The surface that the binder covers combines a hydrophobic patch of leucine, isoleucine and tyrosine side chains with several acidic residues and exposed backbone groups. It belongs to the target, a (2Fe-2S) ferredoxin domain-containing protein from Actinomycetes.

Target sequence: MTPPTPSRVTLCRDCCCGTPKLPGVDHEAQTTRLQSLVPTRISTCLDACDQANVVVVHPSSAARATGARPVWLGLVNDPEATEDIATWILSGGPGTTPMPPILDLYLFTPPSRRNSP

Starting minibinder, 90 residues: SKEQPRNLIRMLKRQIKYVHPKNLEILLKRMREKLARYGISKKVIRRIYRLSKEHLKSVENVKDRKIFERRLRRFVNKVERLVEKQLRNQ

Co-folded model of the target and the binder:
């Protein structure tokens, strides 16, 4: 049984995500900003390198219990997207507050089907 | 609603400064998929697809970031005009 948890984010760092392959992208600033605002987990490669940088937004445990699922965002490289994600999480996250429409361009379906039962 | 396609275009404009050339094709594919879901007609989507292919070809060997951004901005402006033309006629 998982204790009650708030909405939170998983930030992909490894492989392509968070690397200097993108000149001018301040990956450290992105990480620091998210960590300062919302519960943040750092994860290794999420097998979605063509989507770099990947951010996964998790519902609260309460919202998950009502059917909310994690939301996968890719191409998250602009600072404005970071702020929009943090604001969404702070307002309750997936299942509690609708995803801001401005984030829809970043939304993608992860390649988890090859690992599904 | 007319707001969804306009928000998408605003987001695409934000991407101009940040999108890596290796990710451009997937960004443009996602753009077309989202516009279709927002009710942009098949005719307009086909035109945007052709513009996308031409744009990708025109930048495939571009190494200068300023040139890449300028050409991407011109492409985004063309997409915006096509989308707004449909929205005004609805």
């Amino acid at each position: 049984m998982t204790p009650p948890t708030p909405s939170r984010v998983t930030l992909c760092r490894d492989c392509c995500c968070g690397t200097p392959k993108l000149p001018g992208v301040d990956h450290e600033a992105q990480t620091t900003r998210l960590q300062s605002l919302v519960p943040t987990r750092i994860s290794t490669c999420l097998d979605a390198c063509d989507q770099a940088n990947v951010v996964v937004v998790h519902p609260s445990s309460a919202a998950r219990a009502t059917g909310a699922r994690p939301v996968w965002l890719g191409l998250v490289n602009d600072p404005e997207a970071t702020e929009d994600i943090a604001t969404w999480i702070l307002s309750g996250g997936p299942g509690t507050t609708p995803m801001p429409p401005i984030l829809d361009l970043y939304l993608f379906t992860p390649p988890s089907r090859r690992n599904s039962p | 609603s007319k707001e969804q396609p306009r928000n998408l275009i605003r987001m695409l404009k934000r991407q101009i400064k940040y999108v890596h050339p290796k990710n451009l094709e997937i960004l443009l594919k996602r753009m077309r998929e989202k516009l279709a879901r927002y009710g942009i007609s098949k005719k307009v989507i086909r035109r945007i697809y052709r513009l996308s292919k031409e744009h990708l070809k025109s930048v495939e060997n571009v190494k200068d970031r300023k040139i890449f951004e300028r050409r991407l901005r011109r492409f985004v402006n063309k997409v915006e005009r096509l989308v707004e033309k449909q929205l005004r006629n609805q």

The binder meets this surface mainly through its first two helices and the loop between them. All structures and binding outcomes here are predicted by computation, not measured. Each design is built on and compared with the template, the best binder up to that point. Substitutions are always in the binder.

## Design 1

This design combines p.Val19Ile, at a loop position without steady target contact, and p.Tyr38His, where the helix 2 tyrosine hydrogen-bonds to target Asp104. Does the pair damage predicted binding?

It doesn't; predicted binding improves, and both substitutions enter the template. His38 keeps the hydrogen bond, and Ile19 grazes target Leu75. Binder Gln4 gains hydrogen bonds to target Pro101 and Asp104, and binder Leu8 settles against Asp104. These additions may explain the gain, but neither substitution can be credited alone.

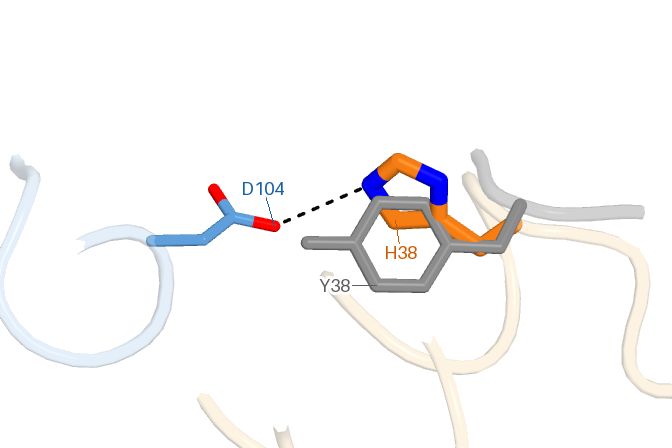
The p.Tyr38His site beside target Asp104, with the old side chain gray, the new one orange and the target blue. Dashes in these pictures mark polar contacts in a single prediction; some don't hold up in repeat predictions, and the text doesn't count them.

## Design 2

In helix 1, p.Gln15Arg replaces a glutamine that hydrogen-bonds to the backbone of target Leu75. Would you keep this variant or drop it?

Drop it; predicted binding suffers badly. Arg15 forms salt bridges with target Asp78, Glu80 and Asp84, but the backbone bond disappears, as do the contacts just gained by binder Gln4 and Leu8. Reaching those acids probably disturbs the wider fit.

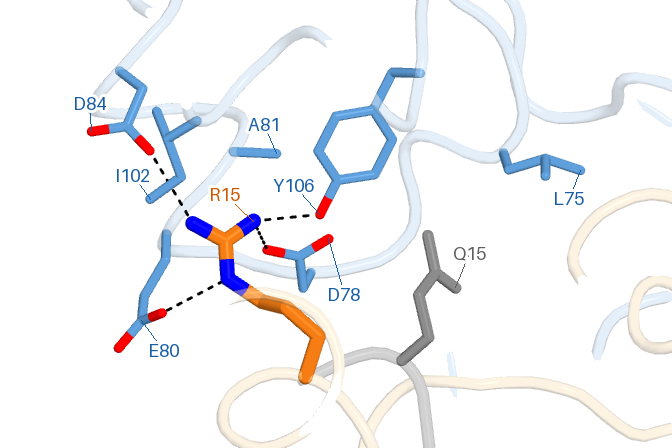
The p.Gln15Arg site with target Leu75, Asp78, Glu80 and Asp84.

## Design 3

Binder Met11 rests on target Ile102, Leu105 and Tyr106, while binder Arg30 hydrogen-bonds to target Gln51 and the backbone of Leu105 and Tyr106. True or false: p.Met11Phe with p.Arg30Trp gives a weaker predicted binder.

True, it is predicted to be far weaker, and the template stands. Phe11 retains target Leu105 and Tyr106, but Trp30 makes no lasting contact. Losing arginine's hydrogen bonds is a likely cause, though the phenylalanine may contribute.

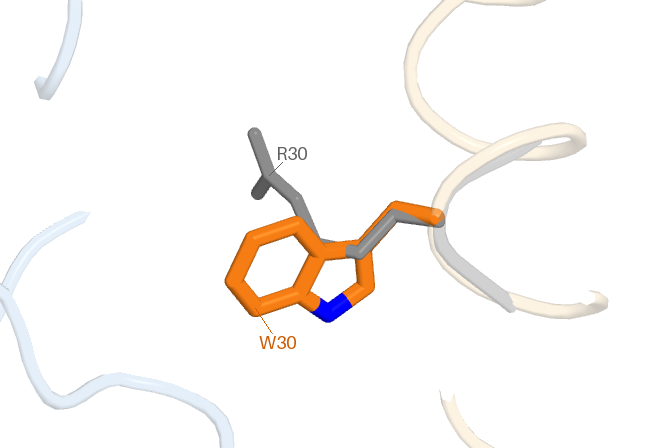
The p.Arg30Trp site, with the old binder overlaid on the new pose and no target residue near enough to draw.

## Design 4

In helix 1, p.Gln4Ser replaces the glutamine bonded to target Asp104 and the Pro101 backbone, and p.Arg10Tyr replaces an arginine that skims target Ile102. Will the target be bound less tightly?

No, about equally tightly in the prediction, so neither is adopted. Ser4 loses both hydrogen bonds, while Tyr10 lies against Ile102. Either the bonds matter little or the new packing offsets their loss.

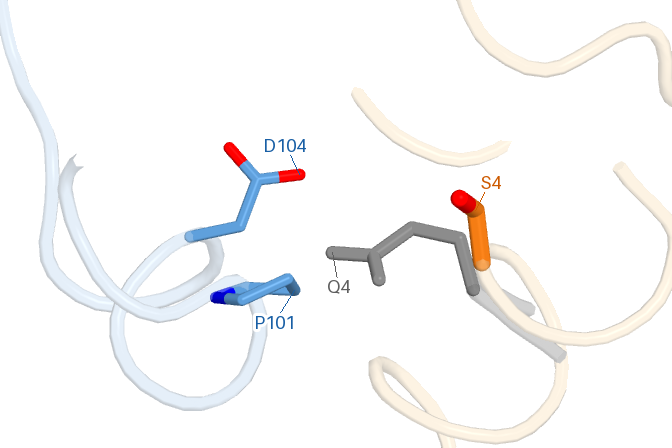
The p.Gln4Ser site with target Pro101 and Asp104.

## Design 5

Binder Asn7, in helix 1, sits against target Ile102. Assess whether p.Asn7Leu damages predicted binding.

It doesn't; modelled binding improves, and Leu7 joins the template. The leucine contacts both Pro101 and Ile102 of the target. A nonpolar side chain probably suits these nonpolar neighbors better than an amide, which gives up favorable contact with water when buried.

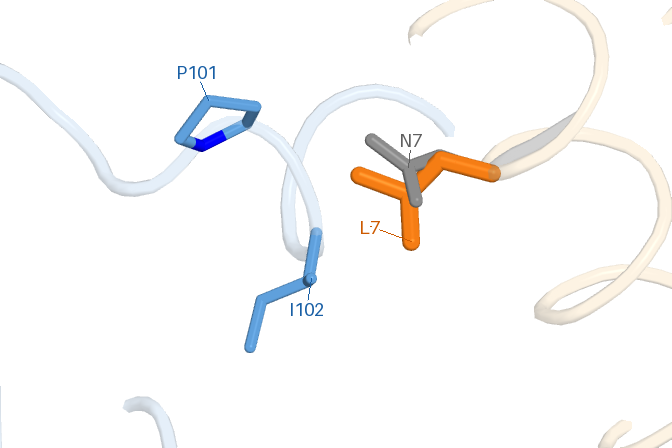
The p.Asn7Leu site with target Pro101 and Ile102.

## Design 6

Binder Lys34, in helix 2, forms a salt bridge with target Asp104 and hydrogen-bonds to its backbone. Would you keep p.Lys34His or drop it?

Drop it; computed binding suffers. His34 still hydrogen-bonds to Asp104 and also touches target Leu105, but the salt bridge goes, along with the hydrogen bonds from binder Gln4. A mostly neutral histidine seems a poor replacement for the positive charge.

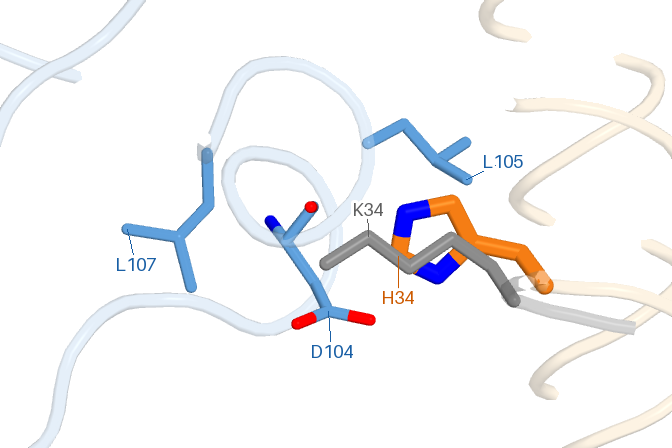
The p.Lys34His site with target Asp104, Leu105 and Leu107.

## Design 7

Binder Gln4 hydrogen-bonds to target Asp104 and the Pro101 backbone. True or false: p.Gln4Glu weakens predicted binding.

True, the binder is predicted to be weaker, so Gln4 stays. Glu4 has no steady contact, and binder Leu8 leaves Asp104. Since serine also loses these bonds in design 4 without a net cost, repulsion from Asp104 is a plausible cause, although that serine has a partner substitution.

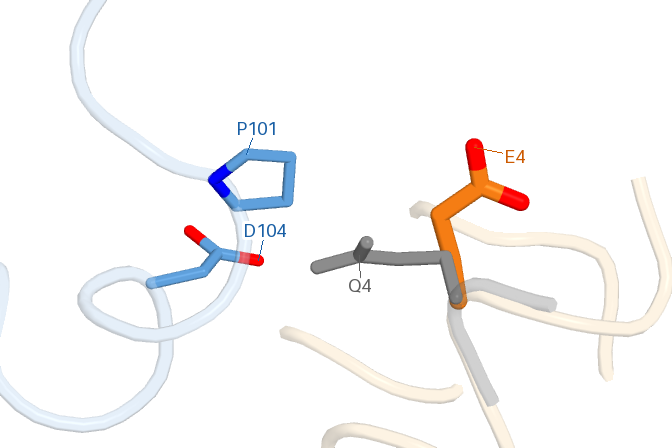
The p.Gln4Glu site with target Pro101 and Asp104.

## Design 8

Binder Leu8, in helix 1, lies against target Asp104 and Leu105, and the binder's loop residue His20 touches target Leu22. Will the target be bound less tightly after p.Leu8Asp and p.His20Asn?

No, about equally tightly as modelled, and the template is unchanged. Asp8 puts a like charge near Asp104, while Asn20 keeps the Leu22 contact and hydrogen-bonds to the backbone of target Lys21. A penalty and a gain may cancel.

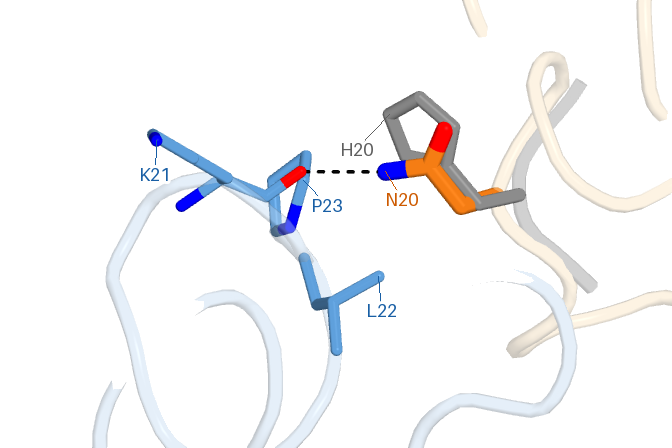
The p.His20Asn site with target Lys21, Leu22 and Pro23.

## Design 9

From helix 2, binder Arg30 hydrogen-bonds to target Gln51 and the backbone of Leu105 and Tyr106. Assess whether p.Arg30Tyr damages predicted binding.

It does; predicted binding suffers, and Arg30 remains. Tyr30 bonds to Gln51 and contacts target Leu75 and Phe108, but both backbone bonds vanish, as does binder Lys34's salt bridge. One hydroxyl apparently cannot replace arginine's several hydrogen-bond donors.

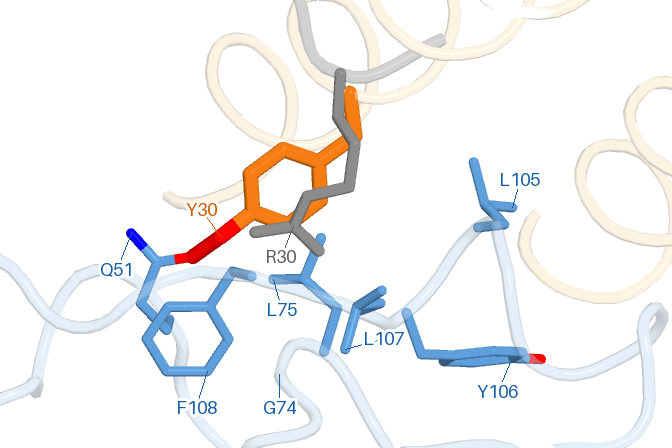
The p.Arg30Tyr site with target Gln51, Leu75, Leu105, Tyr106 and Phe108.

## Design 10

In helix 1, p.Met11Ala shortens a side chain that touches target Ile102, Leu105 and Tyr106. Would you keep the variant or drop it?

Keep it; predicted binding improves, and Ala11 enters the template. Alanine loses Tyr106 but still meets the other two, and binder Arg10 now rests on Ile102. A small, helix-favoring residue may let the helix sit more comfortably on this patch.

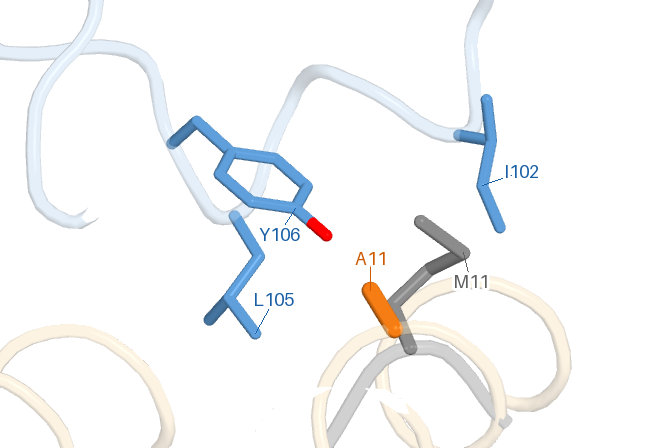
The p.Met11Ala site with target Ile102, Leu105 and Tyr106.

## Design 11

Binder Pro21 begins helix 2 and touches target Leu22. True or false: p.Pro21Val makes a weaker predicted binder.

False; computed binding barely shifts, and the template keeps proline. Val21 makes no steady contact, while binder His20 gains one with target Pro23. This edge of the interface appears to tolerate rearrangement.

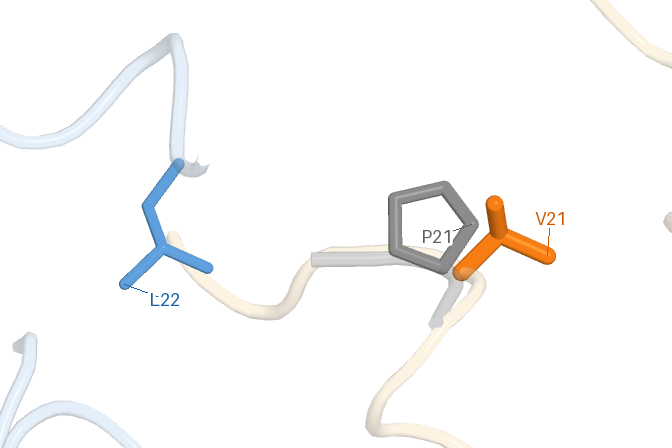
The p.Pro21Val site with target Leu22.

## Design 12

Here p.Gln4His replaces the glutamine bonded to target Pro101 and Asp104, and p.Ala36Gly alters a helix 2 position outside the interface. Will the target be bound less tightly?

No, it is expected to be held about as tightly, and the template stands. His4 lies against both target residues and hydrogen-bonds to Asp104, plausibly covering glutamine's role. Gly36 makes no contact.

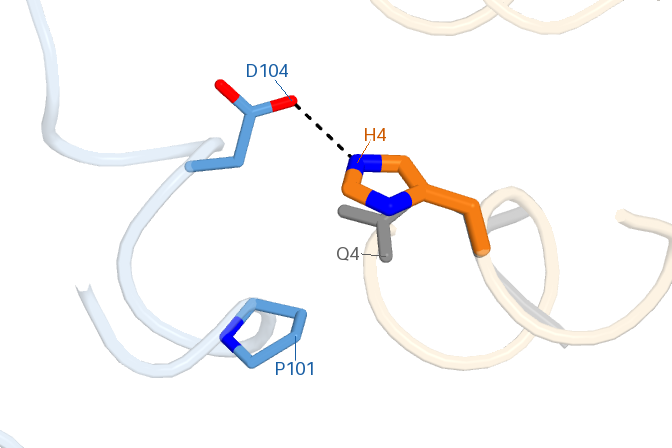
The p.Gln4His site with target Pro101 and Asp104.

## Design 13

Binder Lys22, in helix 2, has no steady partner on the target. Assess whether p.Lys22Val damages predicted binding.

It doesn't; modelled binding is stable, and the lysine stays. Valine finds no partner either, which probably explains the indifference.

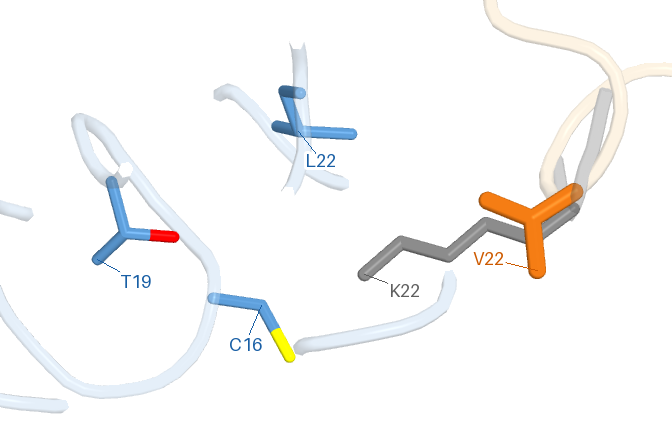
The p.Lys22Val site with target Cys16, Thr19 and Leu22.

## Design 14

Binder Arg65 reaches from helix 4 to target Leu22. Would you keep p.Arg65His or drop it?

Either would do; predicted binding hardly moves, and the template retains arginine. His65 loses the contact, suggesting that it contributes little.

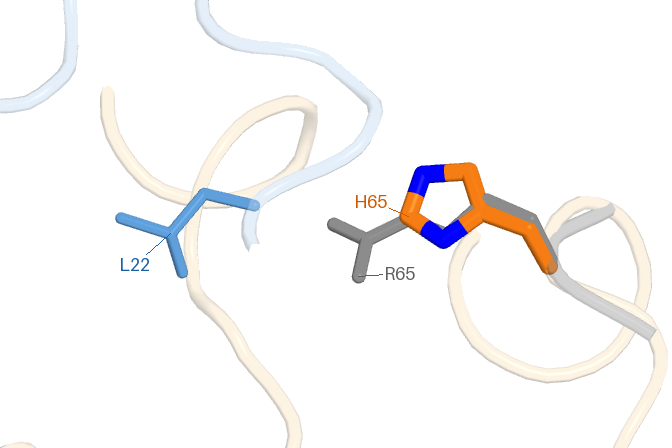
The p.Arg65His site with target Leu22.

## Design 15

Binder Gln4 bonds to target Pro101 and Asp104, whereas binder Arg37 in helix 2 has no steady contact. True or false: p.Gln4His with p.Arg37Lys weakens predicted binding.

False; the prediction barely shifts, and neither is carried forward. His4 again touches both residues and bonds to Asp104. Lys37 preserves the charge and stays off the target, so both changes appear conservative.

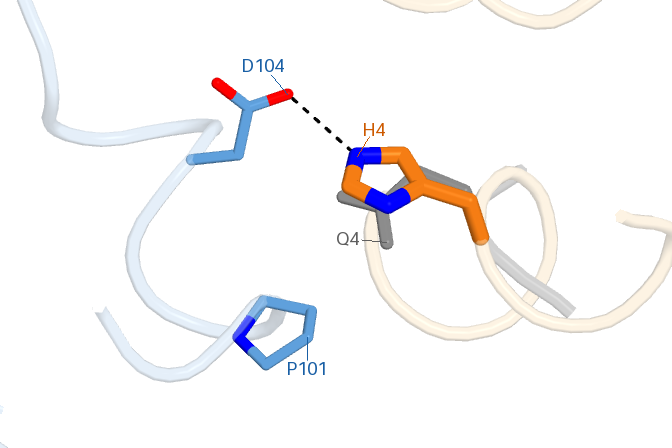
Target Pro101 and Asp104 beside the p.Gln4His substitution.

## Design 16

Binder Ile26, in helix 2, only brushes target Asp50 and Gln51. Will the target be bound less tightly after p.Ile26Val?

No, about equally tightly by prediction, so isoleucine remains. Val26 rests against Asp50. Removing one carbon from a marginal contact probably changes little.

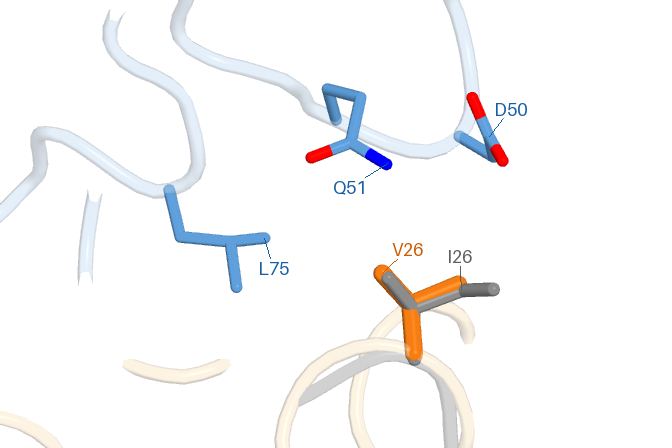
The p.Ile26Val site with target Asp50, Gln51 and Leu75.

## Design 17

This design pairs p.Gln4His, at the glutamine bonded to target Pro101 and Asp104, with p.Tyr49Asp, at a noncontacting position in helix 3. Assess whether the pair damages predicted binding.

It doesn't; computed binding holds steady, and the template is unchanged. His4 repeats its packing and its Asp104 bond. Asp49 has no target contact, which likely makes its charge tolerable.

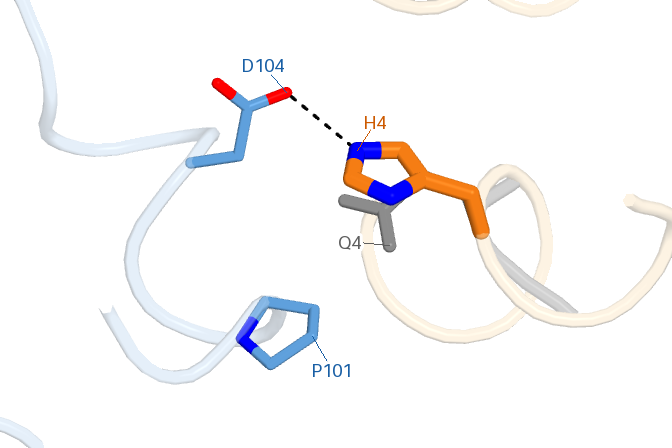
The p.Gln4His substitution next to target Pro101 and Asp104.

## Design 18

In helix 4, p.Lys78Glu and p.Arg81Glu reverse two charges that have no steady target contact. Would you keep the variant or drop it?

Either way, predicted binding is about the same, and the template stays. Neither glutamate engages the target, so they are probably too remote for its acidic surface to matter.

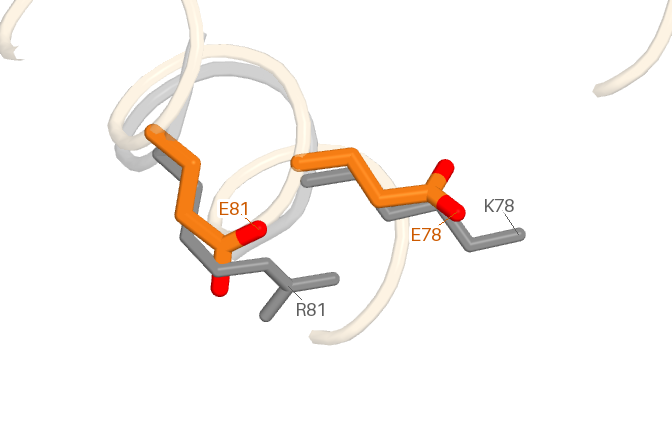
The p.Lys78Glu and p.Arg81Glu sites, with no target residue near enough to draw.

## Design 19

Binder Pro21 touches target Leu22, and binder Lys34 forms a salt bridge with target Asp104 and bonds to the backbone of Asp104 and Leu107. True or false: p.Pro21Ile with p.Lys34Tyr gives a weaker predicted binder.

True, modelled binding weakens, and the pair is dropped. Ile21 loses contact, Tyr34 merely leans on Asp104, and binder Gln4 loses its hydrogen bonds. Designs 6 and 11 point to the missing lysine as the likelier cause, though this pair does not isolate it.

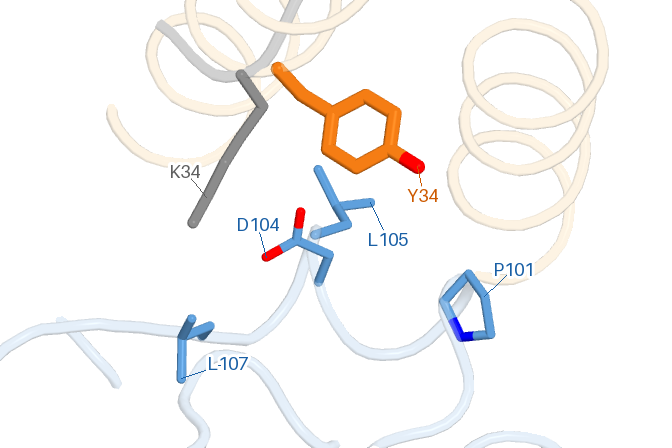
The p.Lys34Tyr site with target Pro101, Asp104, Leu105 and Leu107.

## What the predictions favor

Design 10 is the best overall, carrying p.Asn7Leu, p.Met11Ala, p.Val19Ile and p.Tyr38His. It is predicted to bind far better than the starting binder, with a confidently modelled interface.

Final sequence: SKEQPRLLIRALKRQIKYIHPKNLEILLKRMREKLARHGISKKVIRRIYRLSKEHLKSVENVKDRKIFERRLRRFVNKVERLVEKQLRNQ

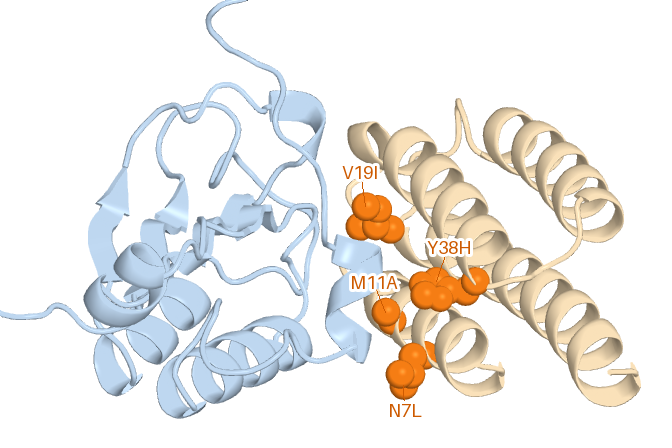
The final complex, with the target pale blue, the binder pale orange and side chains that differ from the start as orange spheres.

Over target Pro101, Ile102 and Leu105, the predictions favor nonpolar side chains of suitable size: leucine at binder position 7 and alanine at 11, with binder Leu8, Leu12 and Leu27 completing the cover.

Around that patch, they favor well-placed hydrogen-bond donors and positive charges: binder Gln15 for the target's Leu75 backbone, Arg30 for its Gln51 and the Leu105 and Tyr106 backbone, and Lys34 for its Asp104. Glutamine or histidine suits binder position 4, and Ile19 and His38 are supported only as a pair. Binder Arg14 bridges to target Asp78 and Asp84, and binder Tyr18 lies over target Asn77 to Pro79, but neither is varied here.

The predictions disfavor aromatic replacements at binder positions 30 and 34, glutamate at 4, and arginine at 15 despite its extra salt bridges. Single substitutions near target Leu22 and changes away from the interface leave predicted binding about where it is.